Student: The target is the ferri-bacillibactin esterase BesA from Lactobacillales: MKKVIKKIGEYYLDIYYPTVIAEGTKLPILYVLDGDAFALTISEAVKLQTRNSKKTGVKPMVIVGIGYHNSSPFDREKRFIDFTPPKIHDDNPADIRFGMPKGGGIDSFINIFIQIHEVIKNDFSIDKKHVGIFGHSLGGLCVLELLLREKVSFLTDFLAVSPSLWWDKNEYFNKISLYDKSRLCKKRVIISVGSDEGDMVELSKQAFKLVTLSNFIKSCEHYIIEDENHMSVVFTVISRYLRWFSATF

The starting nanobody, numbered sequentially along its chain, is: EVQLVESGGGVVQPGGSLRLSCAASGFTLSDYLMYWYRQAAGIERELIAAIDSGGYTNYVDSVKGRFTISRDNSENTMYLQMNSLRAEDTGLYYCARDDDFGDTPPGEGIDIWGQGTLVTVSS

Backbone model:
């Protein structure tokens, strides 16, 4: 796969695309949140598994890592802001983590993400019927929040790993339960969690139930990965997620 | 080997001061969200102070203005300066590393605990 780097505002796009493809082919896109941490690994999995797509079930696609290009694979301050909705519940005063940083900037991030998508559409021949987004942890929460946003209705496939559904006293569950846009184009969702992730396991089960029952969802899959923790689970599901995303094109 | 080692605990009278140290080895302390917890007898561990990779700090109300978290990146060491100590500050003090960068419920993202250092405030 070839790589190009683009900068849009404070964000860096690490864009991986296939080099051996028929001219004029429209390719699916997978956006990768925390691109600094995950985009290279995901791109290598696509590169290697598309050598024999019939055997692996992984098909050619464009990978767009969205990152910050500072010296860390994770920028805690920026990702807390970008990946979380504004809080509507009072903070627990005993949990001082929420005062550093405050978060709640997802709607500003959505505006930038829309600009990112326009750049990608202009620069690549894309299959608009297959546009996925992948996120881990707070990025997984962001993925599930984007599921509920009309402004990003171009997204078709939502790939969440260990989503931080505890954010704002589990407010996501109220949002998904009250969402009434039943006539929207139906979406595909996949959620995974490691078995060793404590309360997040039960939160992921609840998300699976509520998402599956929503009338704007075409399909939802859920996996609990035995003996994996919050940091290890993401690397165990990459091939499954790529195969699952590839299954519709 | 990744380790956290606390020191500086002891016995002090009310109104006194102590400085705790948390020496980190096997990783760069300033790359992580780091915590001080305390545990009084018969109570669960309580998060009392935090410092992030950017150097921003926060405290629970019960210690705000009396305790100061800091770090020395050249020594790879975190500190807790405790002033105006009270009897209710008595307990075992732990430093902890958050490997999940605060992305999980409180206490669930901690992958490394120190052994603890005992602070006793008594007249």
């Amino acid at each position: 796969m070839k790589k190009v780097i683009k900068k849009i505002g404070e964000y860096y796009l690490d864009i991986y695309y296939p080099t051996v493809i028929a001219e004029g082919t429209k390719l699916p896109i997978l956006y990768v949140l925390d691109g600094d941490a995950f985009a290279l690994t995901i791109s290598e999995a696509v590169k290697l598994q598309t050598r024999n797509s019939k055997k692996t079930g992984v098909k050619p696609m464009v990978i767009v890592g969205i990152g910050y290009h500072n010296s860390s694979p994770f920028d805690r301050e920026k990702r807390f802001i970008d990946f979380t909705p504004p809080k509507i519940h009072d903070d627990n005063p005993a949990d001082i983590r929420f005062g550093m940083p405050k978060g709640g900037g997802i709607d500003s991030f959505i505006n930038i993400f829309i600009q990112i998508h326009e750049v990608i559409k202009n620069d690549f021949s894309i299959d608009k019927k297959h546009v996925g987004i992948f996120g881990h942890s707070l990025g997984g929460l962001c993925v599930l929040e984007l599921l509920l946003r009309e402004k990003v209705s171009f997204l078709t496939d939502f790939l969440a790993v260990s989503p931080s559904l505890w954010w704002d006293k589990n407010e996501y569950f109220n949002k998904i339960s009250l969402y009434d846009k039943s006539r929207l184009c139906k979406k595909r969702v996949i959620i995974s969690v490691g078995s060793d992730e404590g309360d997040m396991v039960e939160l992921s089960k609840q998300a699976f139930k509520l998402v599956t029952l929503s009338n704007f969802i075409k399909s939802c899959e859920h996996y609990i990965i035995e003996d994996e923790n919050h940091m290890s689970v993401v690397f165990t599901v990459i091939s499954r997620y790529l195969r699952w995303f590839s299954a519709t094109f | 080997e990744v380790q956290l080692v606390e020191s500086g605990g002891g016995v002090v009278q009310p109104g006194g001061s102590l400085r705790l140290s948390c020496a980190a080895s096997g990783f760069t302390l300033s790359d992580y969200l780091m915590y001080w917890y305390r545990q009084a007898a018969g109570i669960e561990r309580e998060l009392i102070a935090a410092i992030d990779s950017g150097g921003y700090t926060n405290y629970v109300d019960s210690v705000k203005g009396r305790f100061t978290i800091s770090r020395d990146n050249s020594e790879n060491t975190m500190y807790l300066q405790m002033n105006s100590l009270r009897a209710e500050d008595t307990g075992l003090y732990y430093c902890a590393r958050d490997d999940d960068f605060g992305d999980t419920p409180p206490g669930e993202g901690i992958d490394i605990w120190g052994q603890g250092t005992l602070v006793t405030v008594s007249s």

All structures and outcomes here are computed predictions, and real binding may differ.

State whether Pro106→Trp, in the binder's CDR3, is favourable or unfavourable for binding.

Tutor: Strongly unfavourable, by prediction. Pro106 rests against the target's Asp95 and Arg97, whereas the variant has no reliable binding pose. Tryptophan may be too bulky there.

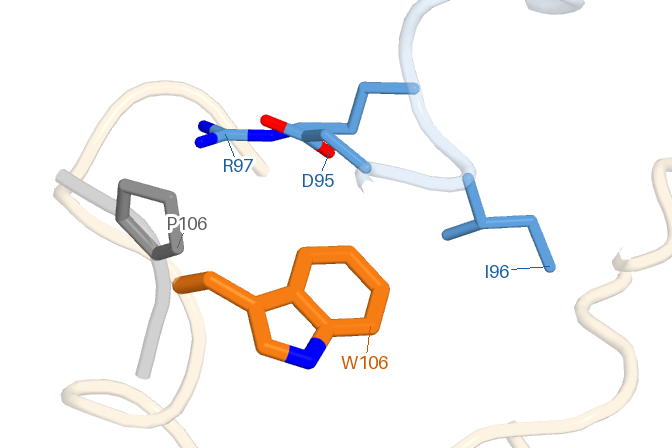
Pro106→Trp beside target Asp95 and Arg97, with the old side chain gray, the new one orange and target residues blue. In every panel, a dashed line is a polar contact in that particular model; some don't hold up in repeat predictions, and the text doesn't count them.

Student: Is the Pro105→Tyr variant, also in CDR3, a stronger or weaker binder than the running best?

Tutor: It is predicted to be much weaker. Pro105 lies against target Trp166 and Met200, and with tyrosine no convincing complex emerges. A broad, rigid ring may fit this spot poorly.

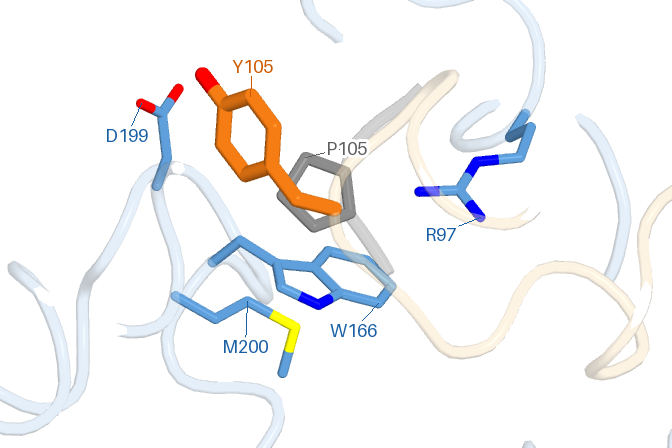
Pro105→Tyr near target Trp166, Asp199 and Met200.

Student: Is the CDR3 variant Asp103→Gln worse at binding the target than the running best?

Tutor: Yes, it is modelled as worse. Asp103 forms a salt bridge with target Arg79, hydrogen-bonds to Ser137 and touches Leu138, with backbone hydrogen bonds to Ser164 and Trp166. Glutamine leaves the placement uncertain, perhaps because the starting pose relies on that negative charge.

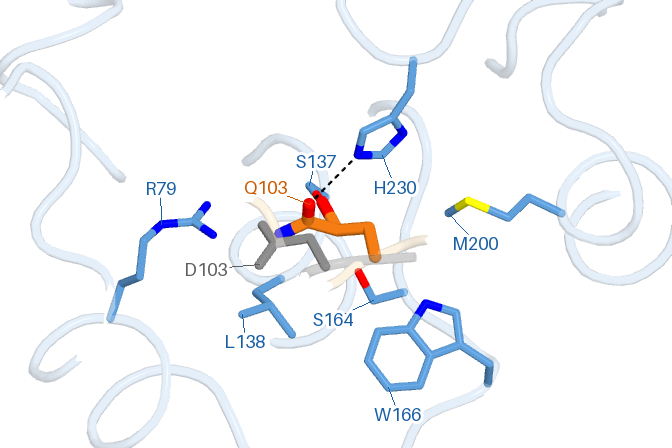
Asp103→Gln among target Arg79, Ser137, Leu138, Ser164 and Trp166.

Student: Ile51→Met/Asp52→Thr/Asp100→Gln would impair recognition of the target. True?

Tutor: True, recognition is expected to suffer. In CDR2, Ile51 grazes target Met100 and Asp52 packs against it, while CDR3's Asp100 meets target His230. The variant cannot be placed confidently, and no single substitution can be blamed.

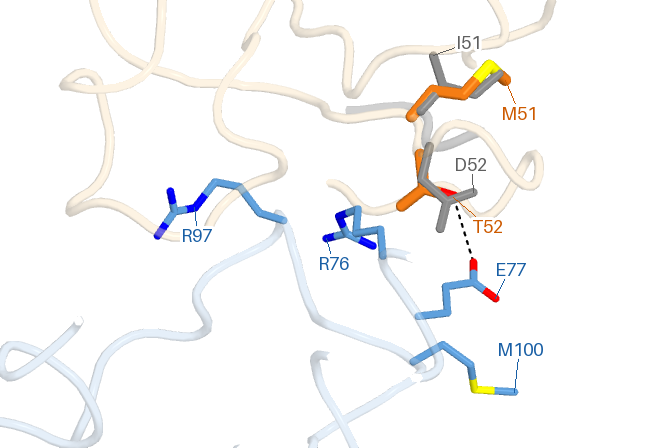
Asp52→Thr and Ile51→Met near target Glu77 and Met100.

Student: Is Ile51→Glu/Asn58→Ser/Asp100→Leu favourable or unfavourable for binding?

Tutor: Unfavourable, according to the prediction. Besides changing Ile51 and Asp100 again, this round replaces CDR2's Asn58, which touches target Ile96 and hydrogen-bonds to its backbone. Serine may be too short for that bond, but with three substitutions and no dependable pose, the cause stays open.

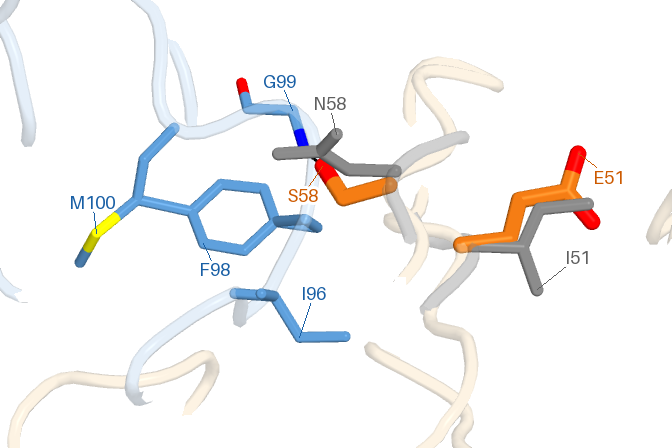
Asn58→Ser and Ile51→Glu near target Ile96 and Met100.

Student: Does Thr104→Phe, in CDR3, make a stronger or weaker binder than the running best?

Tutor: A far weaker one, as modelled. Thr104 sits against target Met200 and His230, and its backbone hydrogen-bonds to Arg97. Phenylalanine yields no clear pose, possibly because its ring crowds that space.

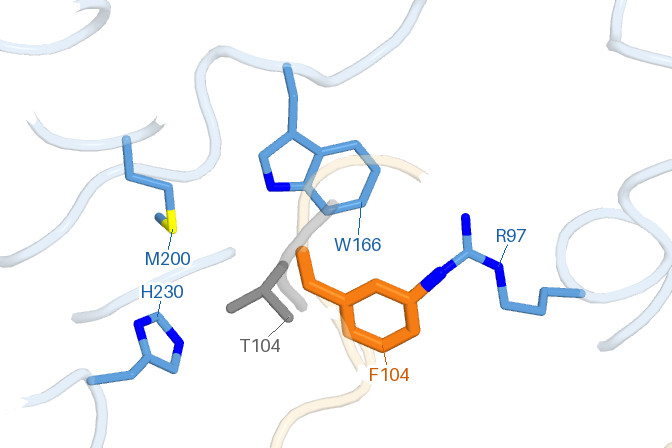
Thr104→Phe beside target Arg97, Met200 and His230.

Student: Is the Asp52→Phe/Asn58→Leu/Phe101→Thr variant worse at binding than the running best?

Tutor: Yes, predicted binding is far worse. Asp52 and Asn58 contact target Met100 and Ile96, while CDR3's Phe101 leans on target Phe74 and bonds to Arg76 through its own backbone. Both loops change together and the pose becomes doubtful, so the effects cannot be separated.

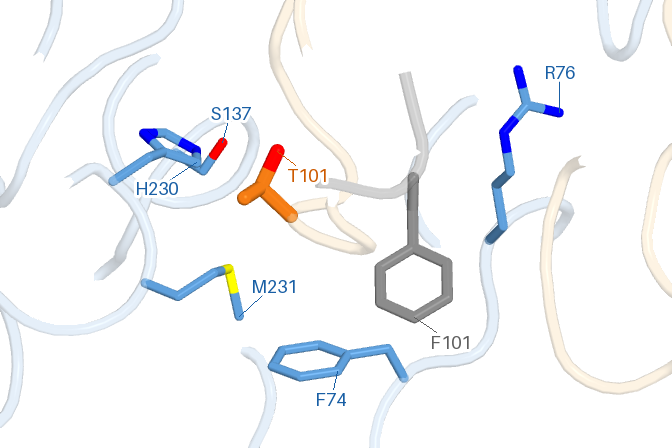
Phe101→Thr laid onto the earlier design's pose, near target Phe74 and Arg76.

Student: Thr104→Val/Pro105→Arg/Pro106→Thr, all in CDR3, would impair recognition. True?

Tutor: Not true; recognition is predicted to improve, and this becomes the running best. The pose shifts. Val104 packs against target Arg76, Phe80 and Trp166 in place of threonine's Arg97, Met200 and His230. Arg105 keeps the contact with target Trp166 and trades Met200 for a salt bridge to Asp199. Thr106 replaces proline's packing with a backbone hydrogen bond to target Arg97.

Elsewhere, CDR1's Asp31 and Tyr32 gain hydrogen bonds to target Ser71. The binder gives up Ala50's contact with Ile96, Phe101's bond to Arg76 and Asp103's salt bridge to Arg79. Removing two prolines may let the loop settle differently, but the credit belongs to the three substitutions jointly.

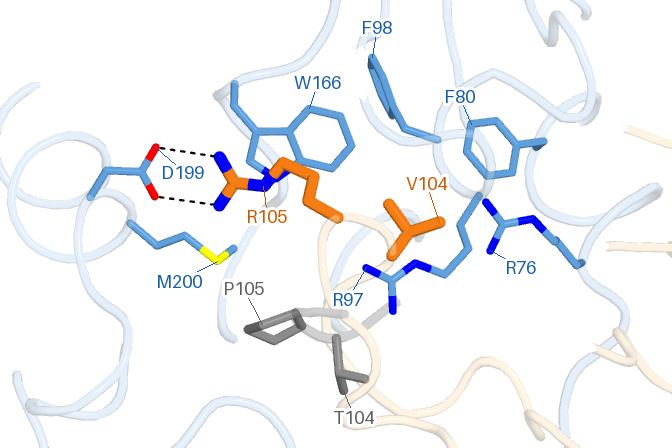
Thr104→Val and Pro105→Arg near target Phe80, Trp166 and Asp199, with the old binder laid onto the new pose.

Student: On that background, state whether CDR3's Asp99→Arg is favourable or unfavourable.

Tutor: Very unfavourable, as computed. Asp99 only brushes target Ser72 and Phe74, yet arginine leaves no trustworthy pose. Such slight contacts do not explain the drop, though the charge reversal may matter.

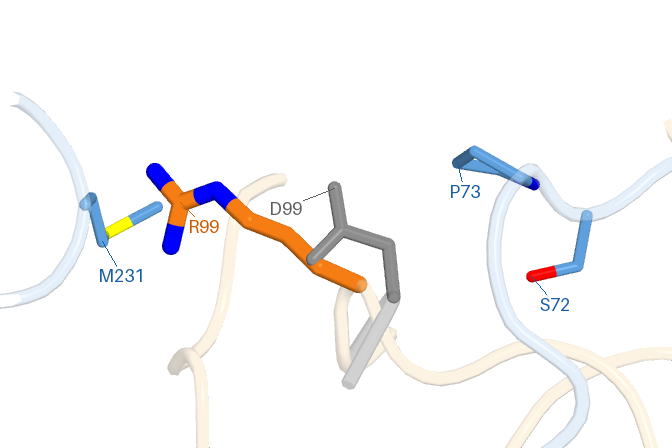
Asp99→Arg laid onto the earlier design's pose, near target Ser72 and Met231.

Student: Is the Arg105→Val variant stronger or weaker than the running best?

Tutor: Much weaker in the prediction, with no settled pose. Short, uncharged valine cannot reproduce arginine's salt bridge to target Asp199 and probably covers less of Trp166.

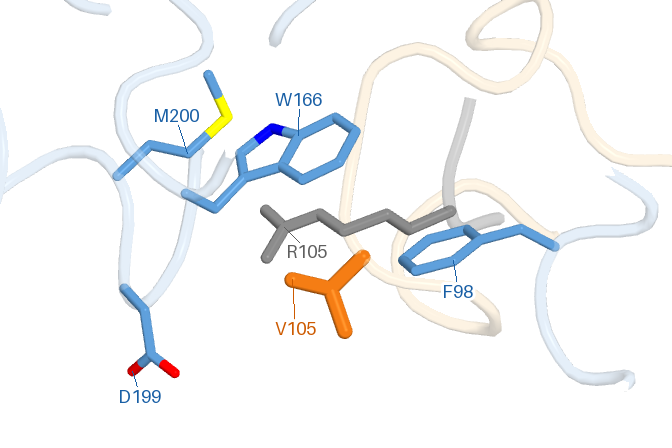
Arg105→Val beside target Trp166 and Asp199.

Student: Is Tyr35→Asp/Phe101→Val/Gly107→Asp worse at binding than the running best?

Tutor: Yes, it is expected to be far worse. CDR1's Tyr35 lies against target Arg97, which CDR3's Gly107 skims. In the running best, Phe101 nestles among target Phe38, Phe74, His136, Met231, Val234 and Phe235. Losing two aromatic rings could explain the variant's uncertain placement, but so could the added charges.

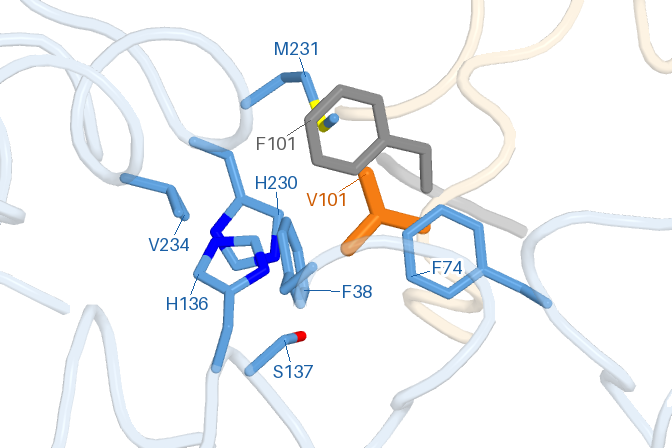
Phe101→Val among target Phe38, Phe74, His136, Met231 and Val234.

Student: Asp99→Tyr would impair recognition of the target. True?

Tutor: Not true; predicted recognition improves greatly, and Tyr99 joins the running best. Where aspartate hardly reaches target Ser72 and Phe74, tyrosine packs against Met231, and aromatic rings generally pair well with methionine. The binder's framework Tyr37 also gains a hydrogen bond to target Arg97, and CDR2's Tyr56 meets target Pro101, although Tyr32 loses its bond to the target's Ser71 backbone. Given arginine's result here, a larger side chain alone seems insufficient.

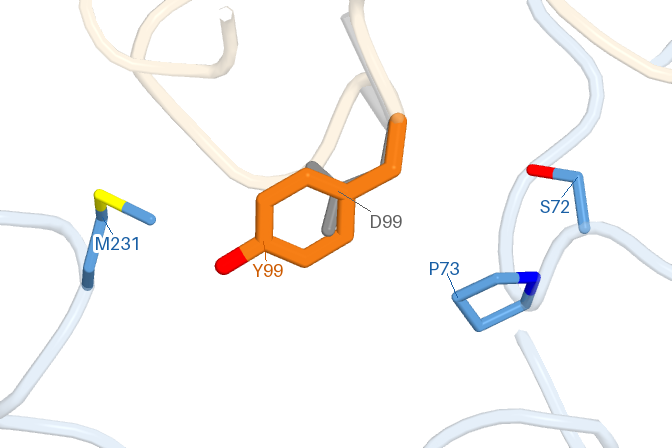
Asp99→Tyr near target Ser72, Pro73 and Met231.

Student: State whether Phe101→Trp is favourable or unfavourable for binding.

Tutor: Highly unfavourable, the model suggests. Phenylalanine occupies the largely hydrophobic pocket around target Phe38, Phe74 and Met231, while tryptophan gives no credible pose. The pocket may lack room for a double ring.

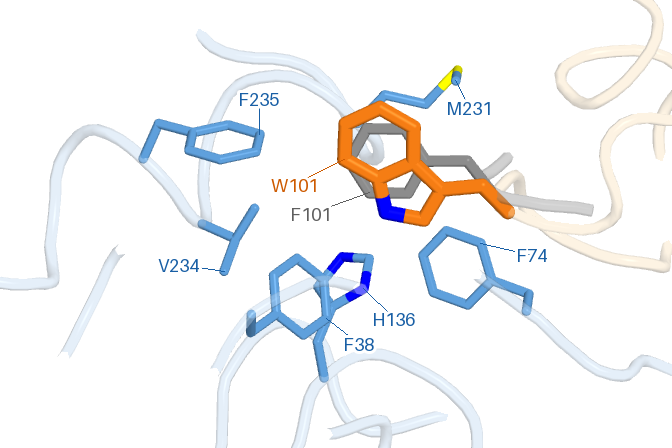
Phe101→Trp among target Phe38, Phe74, His136, Met231, Val234 and Phe235.

Student: Is the Gly107→Ile variant a stronger or weaker binder than the running best?

Tutor: Far weaker, by prediction, and its placement is unresolved. Glycine's faint contact with target Arg97 does not account for that. The loop may need its small size or backbone freedom.

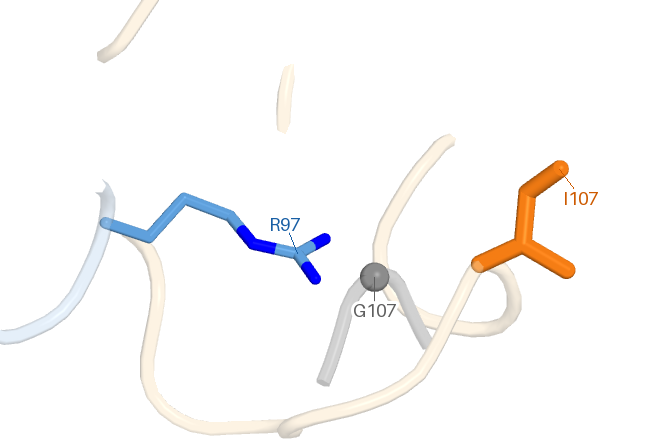
Gly107→Ile laid onto the earlier design's pose, beside target Arg97.

Student: Is Tyr56→Arg/Gly102→Asp/Glu108→Ala worse at binding than the running best?

Tutor: Yes, it is computed to be much worse. Tyr56 covers target Met100 and Pro101. In CDR3, Gly102 lightly touches target His230 and Met231, and Glu108 rests on Met231. Lost packing or crowding at the glycine could contribute, but the variant has no reliable pose and none of the substitutions is tested alone.

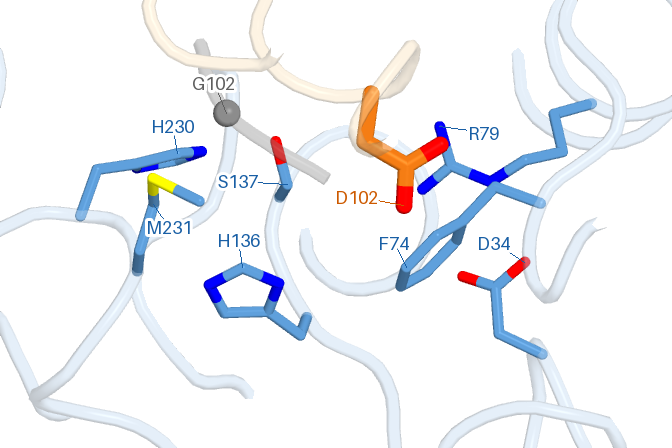
Gly102→Asp laid onto the earlier design's pose, near target Ser137, His230 and Met231.

Student: Arg105→His would impair recognition. True?

Tutor: True, recognition is predicted to be badly impaired. Arg105 now lies against target Phe98 and Trp166 while pairing with Asp199. Histidine, shorter and mostly neutral, probably cannot maintain that pairing, and no convincing complex forms in the model.

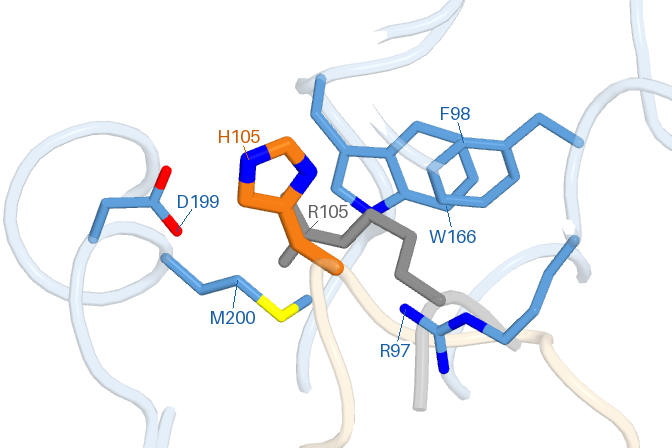
Arg105→His beside target Phe98, Trp166 and Asp199.

Student: Which design comes out best overall?

Tutor: The one carrying Asp99→Tyr/Thr104→Val/Pro105→Arg/Pro106→Thr. It is predicted to bind far better than the start, with moderate confidence in its interface.

Its sequence is: EVQLVESGGGVVQPGGSLRLSCAASGFTLSDYLMYWYRQAAGIERELIAAIDSGGYTNYVDSVKGRFTISRDNSENTMYLQMNSLRAEDTGLYYCARDYDFGDVRTGEGIDIWGQGTLVTVSS

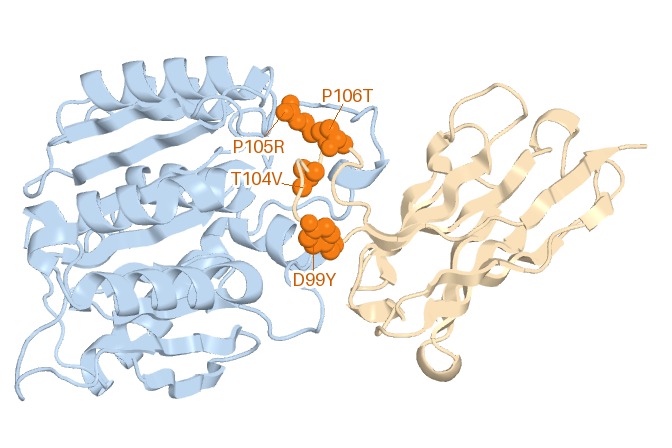
The whole final complex, with the target pale blue, the binder pale orange and side chains that differ from the start as orange spheres.

Student: What does this target want from a binder?

Tutor: The predictions favour a CDR3 that combines closely fitted hydrophobic groups with paired charges. That means tyrosine at binder position 99 against target Met231, phenylalanine at 101 in the pocket around target Phe38 and Phe74, and a long, positive arginine at 105 spanning target Trp166 and Asp199. The compact Val104 and Thr106 are supported as part of a set with Arg105. In the final model, binder Asp100 also forms salt bridges with target Arg76 and Arg79.

Around that core, the binder's Tyr35, Tyr37, Tyr56 and Asn58 hold the target stretch from Ile96 to Pro101, and its Asp31 bonds to target Ser71, though none of these is tested individually. The predictions disfavour aromatic rings at binder positions 104 to 106, arginine at 99, tryptophan at 101, shorter replacements for Arg105 and a bulky side chain in place of Gly107.